Mutating an antibody Fv against a bacterial NIPSNAP family protein

The target is a bacterial NIPSNAP family containing protein: MFLELRQYTTNPGQRDNWVQFMEETIIPFQVSKGMVIVGSFRGERERPDATQDENQYVWIRRFESESERERLYKAVYQSDEWVNNIAPRIPAMLDRDKIVVTRIEPTAASVIH

The starting Fv, numbered sequentially along each chain, is: VH: QVQLVQSGAEVKKPGSSVKVSCKASGGGSDIESVSWVRQAPGQGLEWMGWIGTEEYWKNYAQKFQGRVIITADESSNTAYMELNSLKSEDTAVYYCAKGGNVNNYNGSSSSSSAMAIWGQGTMVTVSS VL: DIVLTQTPLSLPVSLGDQASISCRSSQSFLKNKGYTKFHWYLQKPGQSPKLLIYKVSNRASGVPDRFSGSGSGTDFTLKISRVEAEDLGVYFCSQETPHQPGTFGAGTKLELK

Here is the predicted structure of the unmutated complex.
């Protein structure tokens, strides 16, 4: 079992649109195919730090094995719904140059599993 | 050292289609994002589109909408560009290209829009 | 569609000269701060293009420090402080935005007098 930590930067002014798209479309679709989403987060709106990127979005998925990940990736990303209706909307909202993906495992104290 | 190796030159008739392959090999073997650029003889570079290979998100230049299909096969580390309804104006060298990797602690990122790695090019000639 | 206008289209030089190539965008990148995906490439005869400068001013790996990029808004410049024979070829600027297809300038041929 492992988690996939995904860190995105949205295009300027697009974070609210991206969060709405994630919540109304992407997450429900991926969950309908059997994906487990254990977290969905945006950067804190009220931070006074001028270096904070206000366009931050972070989400976390869980997979029981690599073979499960491969199966679910195929079921989601090679589907007609993803390819024809979902994926074409992504380039307007996300910066494709600022995607960071990290594989992680929970520690004993973690409440996220 | 990452290399992009493209399929060989092709001669096509007007109205037909061509499918060019682009395989990544070498050190960093994964294709994360692939761009396609063409160059007509004696002319400049022309952007065709790009694909994020794992999640299949794409962007095509307006000129090629409806004629170009960019795909990827993550398992074979290969991207493809198919151009349909060929005309003599489509005679060009077709390049694939990708960004370089910038690794950080416990993760990786790349600058996909800055095409650091280019294939050798594939000449496609469209003649009647 | 964003049009990139390069000037000059041909730049005759002697070895050791300074060279300056301009690229002007039909749309401003001031709203795209942090997203200025403006790059420079060199193509030598019979070769694939080579990335020189990415994101306005960053030199790609292996690119000598005699190359520098600058600019903002609509106006971008590539400078070569002392032209060497290996610098001869055609220079292209390029851009990408979330809402527009990527485009290239028409090219500037750097050639010996």
């Amino acid at each position: 079992m492992f988690l996939e930590l995904r860190q995105y930067t949205t295009n300027p002014g697009q974070r609210d649109n991206w969060v709405q798209f994630m919540e109304e479309t992407i997450i429900p679709f991926q969950v309908s195919k059997g994906m487990v989403i254990v977290g969905s987060f945006r950067g804190e709106r009220e931070r006074p730090d001028a270096t904070q990127d206000e366009n931050q979005y972070v989400w976390i998925r869980r997979f029981e094995s690599e073979s499960e990940r491969e199966r679910l990736y195929k079921a989601v990303y090679q589907s007609d719904e993803w390819v024809n209706n979902i994926a074409p909307r992504i380039p307007a909202m996300l910066d494709r140059d600022k995607i960071v993906v990290t594989r992680i495992e929970p520690t004993a104290a973690s409440v996220i599993h | 050292q990452v290399q992009l190796v493209q399929s060989g030159a092709e001669v096509k008739k007007p109205g037909s289609s061509v499918k060019v392959s682009c395989k990544a090999s070498g050190g960093g073997s994964d294709i994360e994002s692939v761009s396609w650029v063409r160059q007509a003889p004696g002319q400049g570079l022309e952007w065709m589109g790009w694909i994020g290979t794992e999640e299949y998100w794409k962007n095509y230049a307006q000129k090629f909408q409806g004629r170009v299909i960019i795909t990827a096969d993550e398992s074979s580390n290969t991207a493809y560009m198919e151009l349909n309804s060929l005309k003599s104006e489509d005679t060009a060298v077709y390049y694939c290209a990708k960004g370089g990797n910038v690794n950080n602690y416990n993760g990786s990122s790349s600058s996909s829009s800055a095409m650091a790695i280019w294939g050798q090019g594939t000449m496609v000639t469209v003649s009647s | 569609d964003i049009v990139l206008t390069q000037t000059p289209l041909s730049l005759p030089v002697s070895l050791g000269d300074q060279a300056s190539i301009s690229c002007r965008s039909s749309q401003s990148f001031l709203k795209n701060k942090g997203y200025t995906k403006f790059h420079w490439y060199l193509q030598k005869p019979g070769q694939s293009p080579k990335l020189l400068i990415y994101k306005v001013s960053n030199r790609a790996s292996g690119v000598p420090d005699r190359f520098s990029g600058s600019g903002s808004g609509t106006d971008f410049t590539l400078k070569i402080s002392r032209v060497e024979a290996e610098d001869l070829g055609v220079y292209f600027c390029s851009q990408e935005t979330p809402h527009q297809p990527g485009t290239f300038g028409a090219g500037t041929k750097l050639e010996l007098k």

All structures and binding changes described here are computational predictions, not experimental observations.

Problem. How do VH S35D and VH W57Y affect the starting design?

Solution. They are predicted to impair binding greatly and are dropped. VH Trp57 originally rests against target Ile90, Leu94, Arg96 and Ile99, while VH Ser35 grazes Arg96. The mutant cannot be placed reliably, so its contacts offer no explanation.

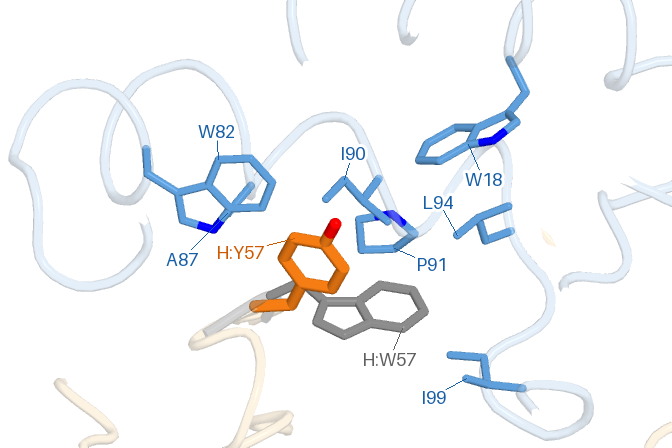
VH W57Y overlaid on the earlier pose near target Ile90, Leu94 and Ile99, with the old side chain gray, the new orange and target residues blue. Dashes in these pictures mark polar contacts in a single prediction; the text goes by what most predictions agree on, which may be fewer bonds.

Problem. What about VH S33L with VL H99N?

Solution. This design is inferior by the score, so the start remains the current lead. Leucine cannot make the side-chain hydrogen bond from VH Ser33 to target Arg96, and VL His99 had rested on target Ala92. With no trustworthy new pose, the cause stays open.

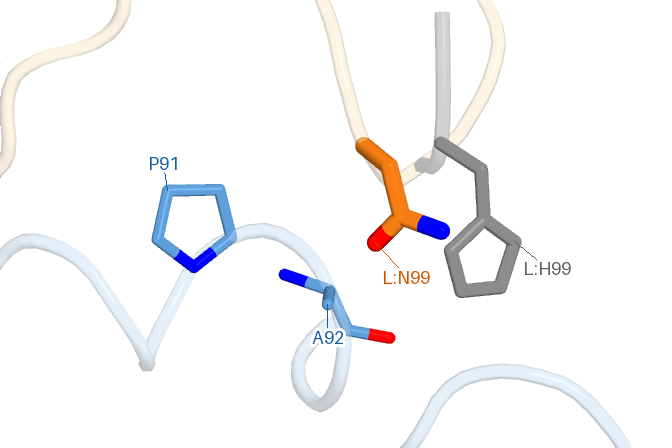
VL H99N overlaid on the earlier pose beside target Pro91 and Ala92.

Problem. How does VH W57I fare with VH S111N?

Solution. The pair is computed to be favorable and is kept. VH Ile57 packs against target Ile90 and Pro91, giving up tryptophan's reach to Leu94, Arg96 and Ile99. A compact aliphatic group may suit this nonpolar patch. VH 111 only brushes target Asp97 before and after, though its contribution cannot be excluded.

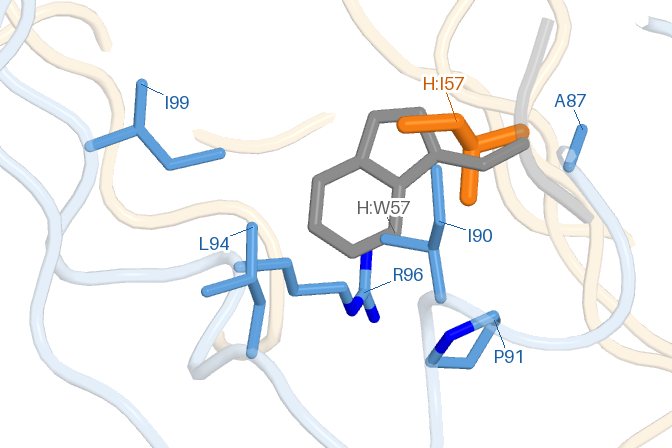
VH W57I among target Ile90, Pro91 and Leu94.

Problem. What follows from adding VH G107T and VL H99N?

Solution. They are predicted to improve binding, and both carry forward. VH Thr107 hydrogen-bonds to target Thr102, where glycine made little contact, and VL Asn99 settles onto target Ala92. Hydrogen bonds also appear from VH Asn106 and VH Ser110 to the target backbone at Arg103 and Arg96, respectively. Replacing flexible glycine may steady CDR-H3 along the target strand, but neither mutation is tested alone.

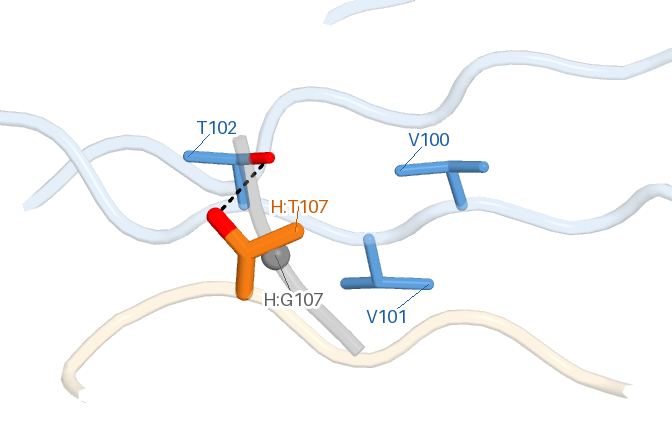
VH G107T beside target Val100, Val101 and Thr102.

Problem. How do VH G52I and VH N106Y compare with the current lead?

Solution. The design is superior by the score and becomes the current lead. VH Ile52 lightly touches target Arg96 and Ile99, where glycine had no lasting contact. VH Tyr106 keeps the backbone pairing with target Arg103 but loses asparagine's additional bond and packing. These contacts do not readily explain the gain.

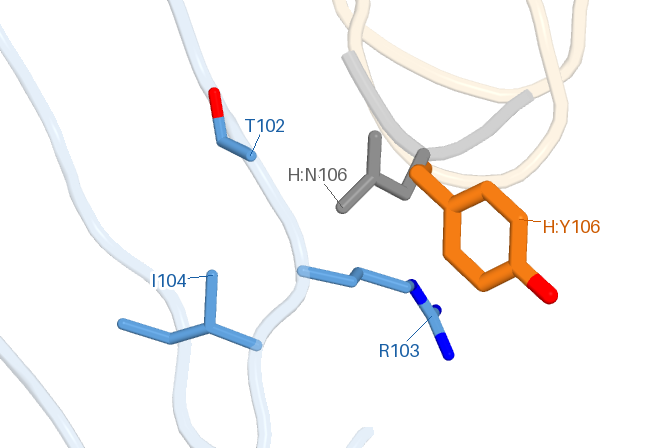
VH N106Y near target Thr102, Arg103 and Ile104.

Problem. What do VH Y106R and VH S113L do?

Solution. They are computed to be unfavorable and are discarded. VH 106 loses target Arg103, and VH 113 loses target Asp97. Backbone bonds from VH Ser108 to target Val101 and VH Ser112 to Asp97 also vanish, suggesting that the loop is displaced.

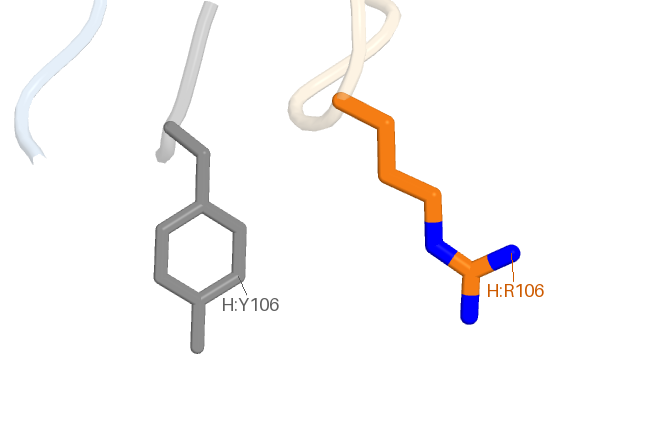
VH Y106R, with the old binder overlaid on the new pose.

Problem. Suppose VH Y106R comes with VH Y56G and VL Y35L instead?

Solution. The trio is predicted to impair binding, and the current lead stands. VH Arg106 trades backbone pairing with target Arg103 for packing on Thr102. VH Gly56 gives up target Val83, while VL Leu35 leaves target Pro12 and Asp95 and only skims Lys98. Any of these losses could matter.

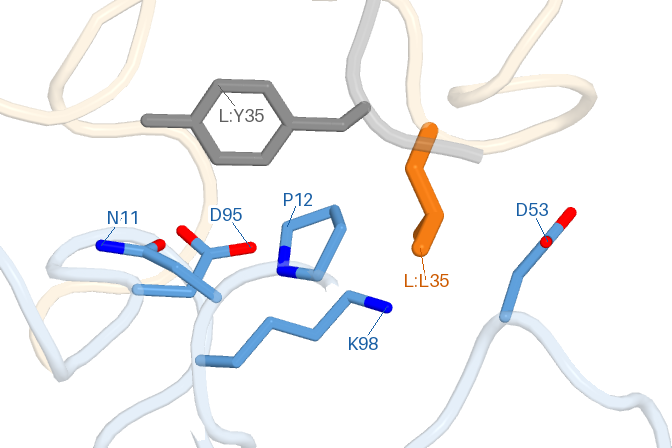
VL Y35L near target Pro12, Asp95 and Lys98.

Problem. What is the effect of VH S108T with VL K31R?

Solution. Predicted binding is about the same, and neither is kept. VH 108 bonds to target Val101 through its backbone, which threonine preserves. VL Arg31 gains packing against target Pro12 without evident benefit.

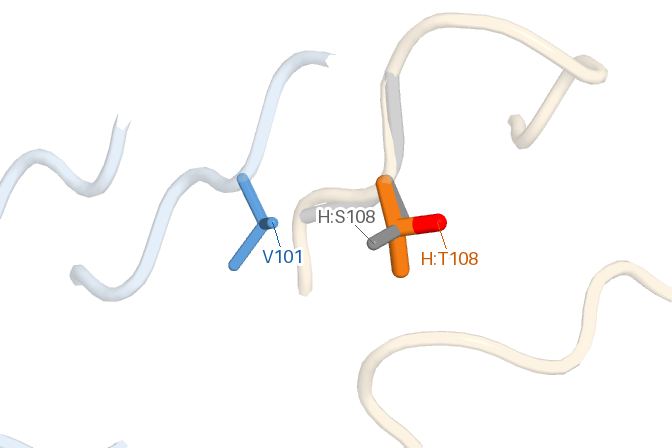
VH S108T beside target Val101.

Problem. How do VH E54D, VH T107R and VH S113R fare?

Solution. The design is far inferior by the score and is set aside. VH Asp54, perhaps too short, loses glutamate's salt bridge to target Arg69. VH Arg107 only grazes target Val100. VH Arg113 forms a salt bridge with target Asp97 but approaches the like-charged Arg96. Backbone bonds to target Arg103, Val101 and Asp97 disappear, so the arginines may unseat CDR-H3.

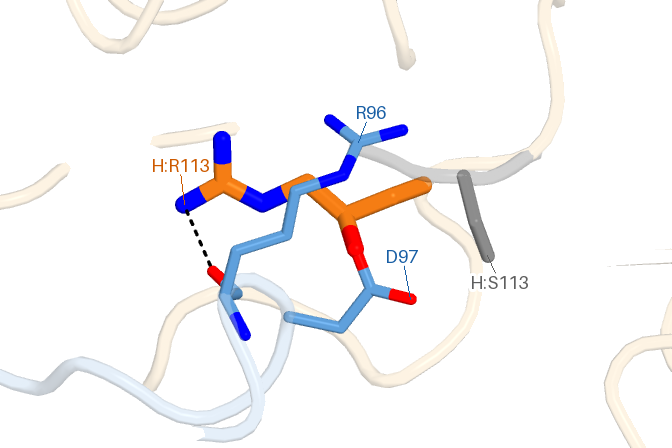
VH S113R beside target Arg96 and Asp97.

Problem. What happens with VH D30T and VH S109Y?

Solution. The pair is computed to be roughly neutral and is not retained. VH 30 makes no stable contact either way, and VH 109 lies against target Val100 as serine or tyrosine, so the ring finds no new partner.

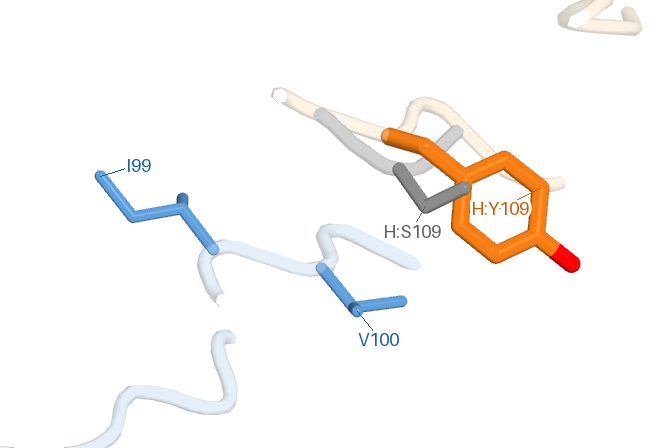
VH S109Y near target Ile99 and Val100.

Problem. What if VH S108T accompanies VL P98G?

Solution. The design is about level by the score, leaving the current lead in place. The backbone bond to target Val101 persists. VL Gly98 loosens proline's contact with target Asn11, while VH Ser112 gains packing on target Arg96.

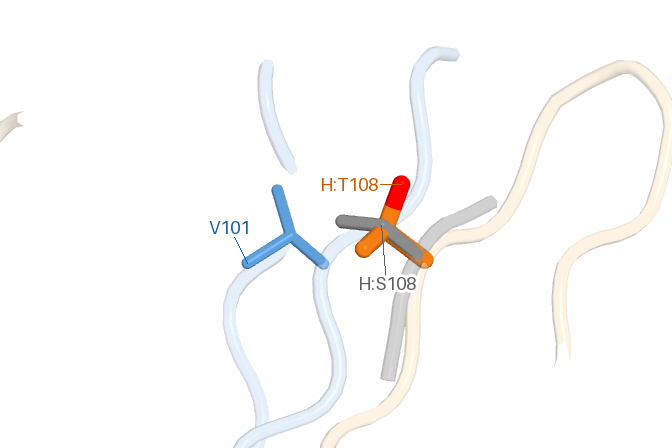
VH S108T next to target Val101.

Problem. And if VH S108T accompanies VH Y56N and VH S110Y?

Solution. These are predicted to improve binding, and all join the current lead. VH Asn56 leaves target Val83 to pack on Tyr77 and hydrogen-bond to its backbone. VH Tyr110 exchanges a bond to target Arg96 for backbone pairing and packing with Ile99. VL Lys55 also gains a salt bridge to target Asp97. Since VH Thr108 keeps the same bond and appeared in neutral designs, the other mutations probably matter more.

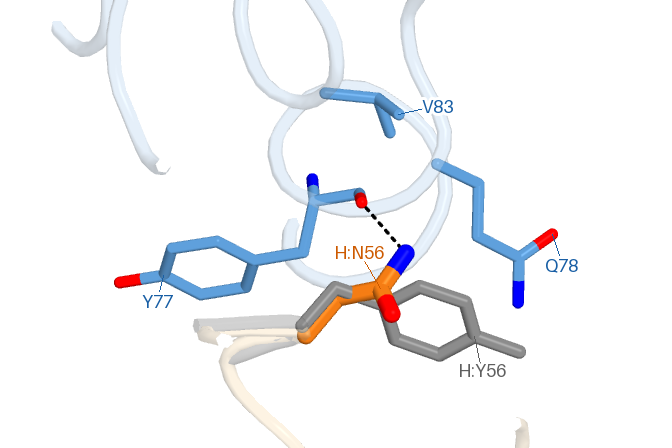
VH Y56N among target Tyr77, Gln78 and Val83.

Problem. What comes of VH Y106N with VL P98H?

Solution. Predicted binding hardly changes, and neither is adopted. VH Asn106 regains its extra bond and packing with target Arg103, but VL His98 eases off target Asn11 and the VL Lys55 salt bridge is lost. These effects may cancel.

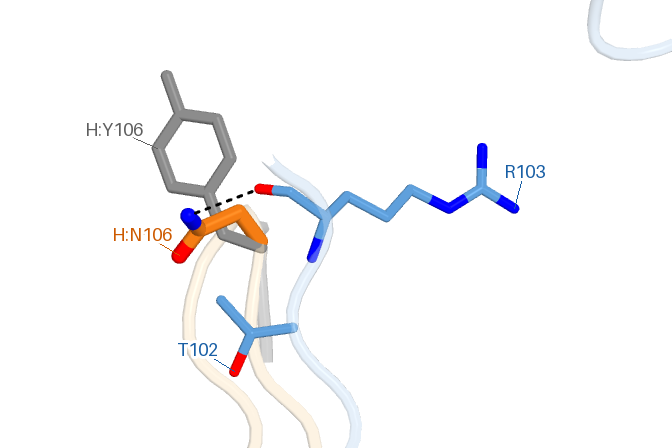
VH Y106N beside target Thr102 and Arg103.

Problem. How do VH N111D and VH S113G perform?

Solution. They are computed to be about neutral and are left out. VH Asp111 puts negative charge near target Asp97, which loses its bonds to VH 113 and VL Lys55. A hydrogen bond gained between VH Ser33 and target Arg96 may compensate, though the contacts alone would suggest a loss.

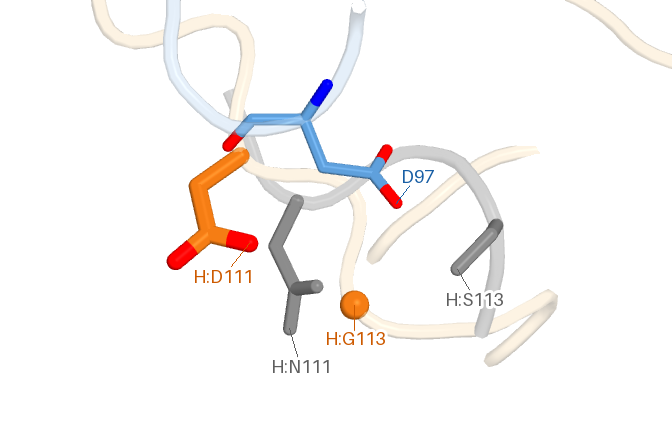
VH S113G and VH N111D near target Asp97, with the old binder overlaid on the new pose.

Problem. What results from VH W50R and VH S109D?

Solution. They are computed to be strongly unfavorable and are rejected. VH Trp50 had packed against target Pro91 and Arg96, while VH Ser109 brushed target Ile99 and Val100. Arginine might sacrifice that packing and repel Arg96, but there is no dependable pose to confirm this.

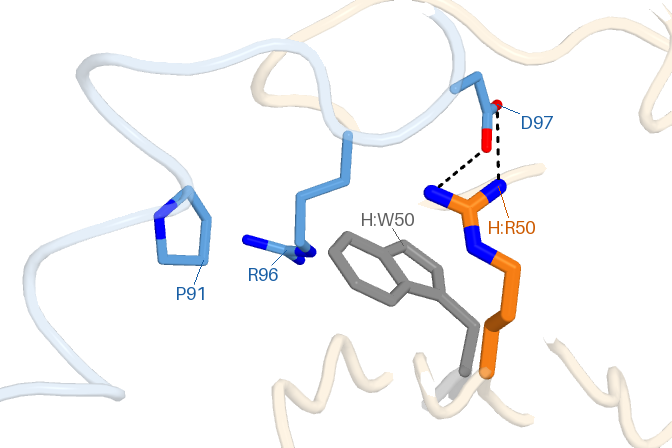
VH W50R near target Pro91, Arg96 and Asp97.

Problem. How do VH T108V, VL Y35E and VL P98G fare?

Solution. The design roughly ties by the score and is not taken up. VH Val108 keeps the backbone bond to target Val101, and VL Glu35 adds a salt bridge to target Lys98. Possibly offsetting this, packing on target Asn11 loosens, and the VH Thr107 hydrogen bond and VL Lys55 salt bridge disappear.

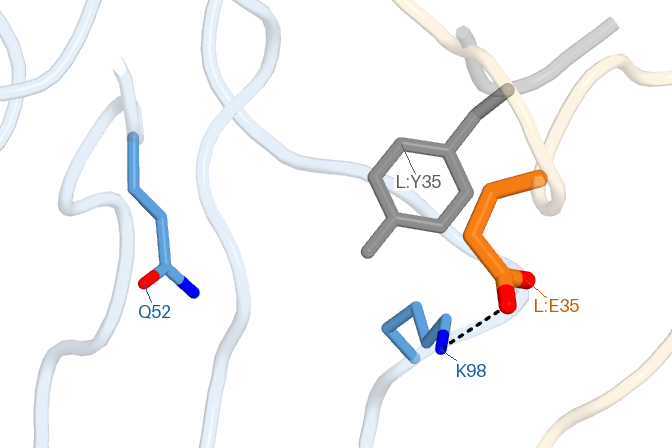
VL Y35E near target Gln52 and Lys98.

The best design, far superior to the start by the score, carries VH G52I, Y56N, W57I, N106Y, G107T, S108T, S110Y and S111N, plus VL H99N: VH: QVQLVQSGAEVKKPGSSVKVSCKASGGGSDIESVSWVRQAPGQGLEWMGWIITEENIKNYAQKFQGRVIITADESSNTAYMELNSLKSEDTAVYYCAKGGNVNNYYTTSYNSSAMAIWGQGTMVTVSS VL: DIVLTQTPLSLPVSLGDQASISCRSSQSFLKNKGYTKFHWYLQKPGQSPKLLIYKVSNRASGVPDRFSGSGSGTDFTLKISRVEAEDLGVYFCSQETPNQPGTFGAGTKLELK

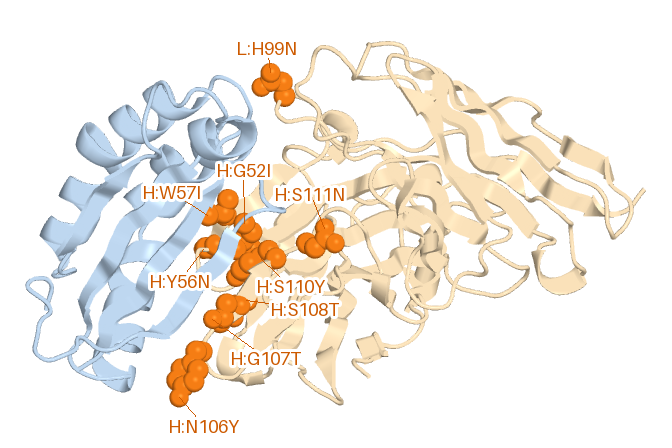
The final complex, with the target pale blue, the binder pale orange and side chains that differ from the start as orange spheres.

The predictions favor a CDR-H3 that follows the target strand, with the backbones of VH 106, 108 and 110 pairing with target Arg103, Val101 and Ile99. Tyrosine or asparagine serves at VH 106, and serine, threonine or valine at VH 108. VH Thr107 offers a hydrogen bond, and VH Tyr110 adds packing.

In CDR-H2, they favor nonpolar VH Trp50 and Ile57 around target Pro91, polar VH Asn56 at target Tyr77, and glutamates at VH 54 and 55 facing target Arg69 and Arg6. Complementary charges meet the target loop, with VL Lys37 and Lys55 at target Asp97 and VL Glu96 at target Arg96.

They disfavor designs with arginine at VH 50, 106 or 107, bulky residues at VH 113, or a shortened acid at VH 54, as well as the pairings of VH S35D with VH W57Y and VH S33L with VL H99N. Because every mutation comes in combination, each preference for a single position remains an inference.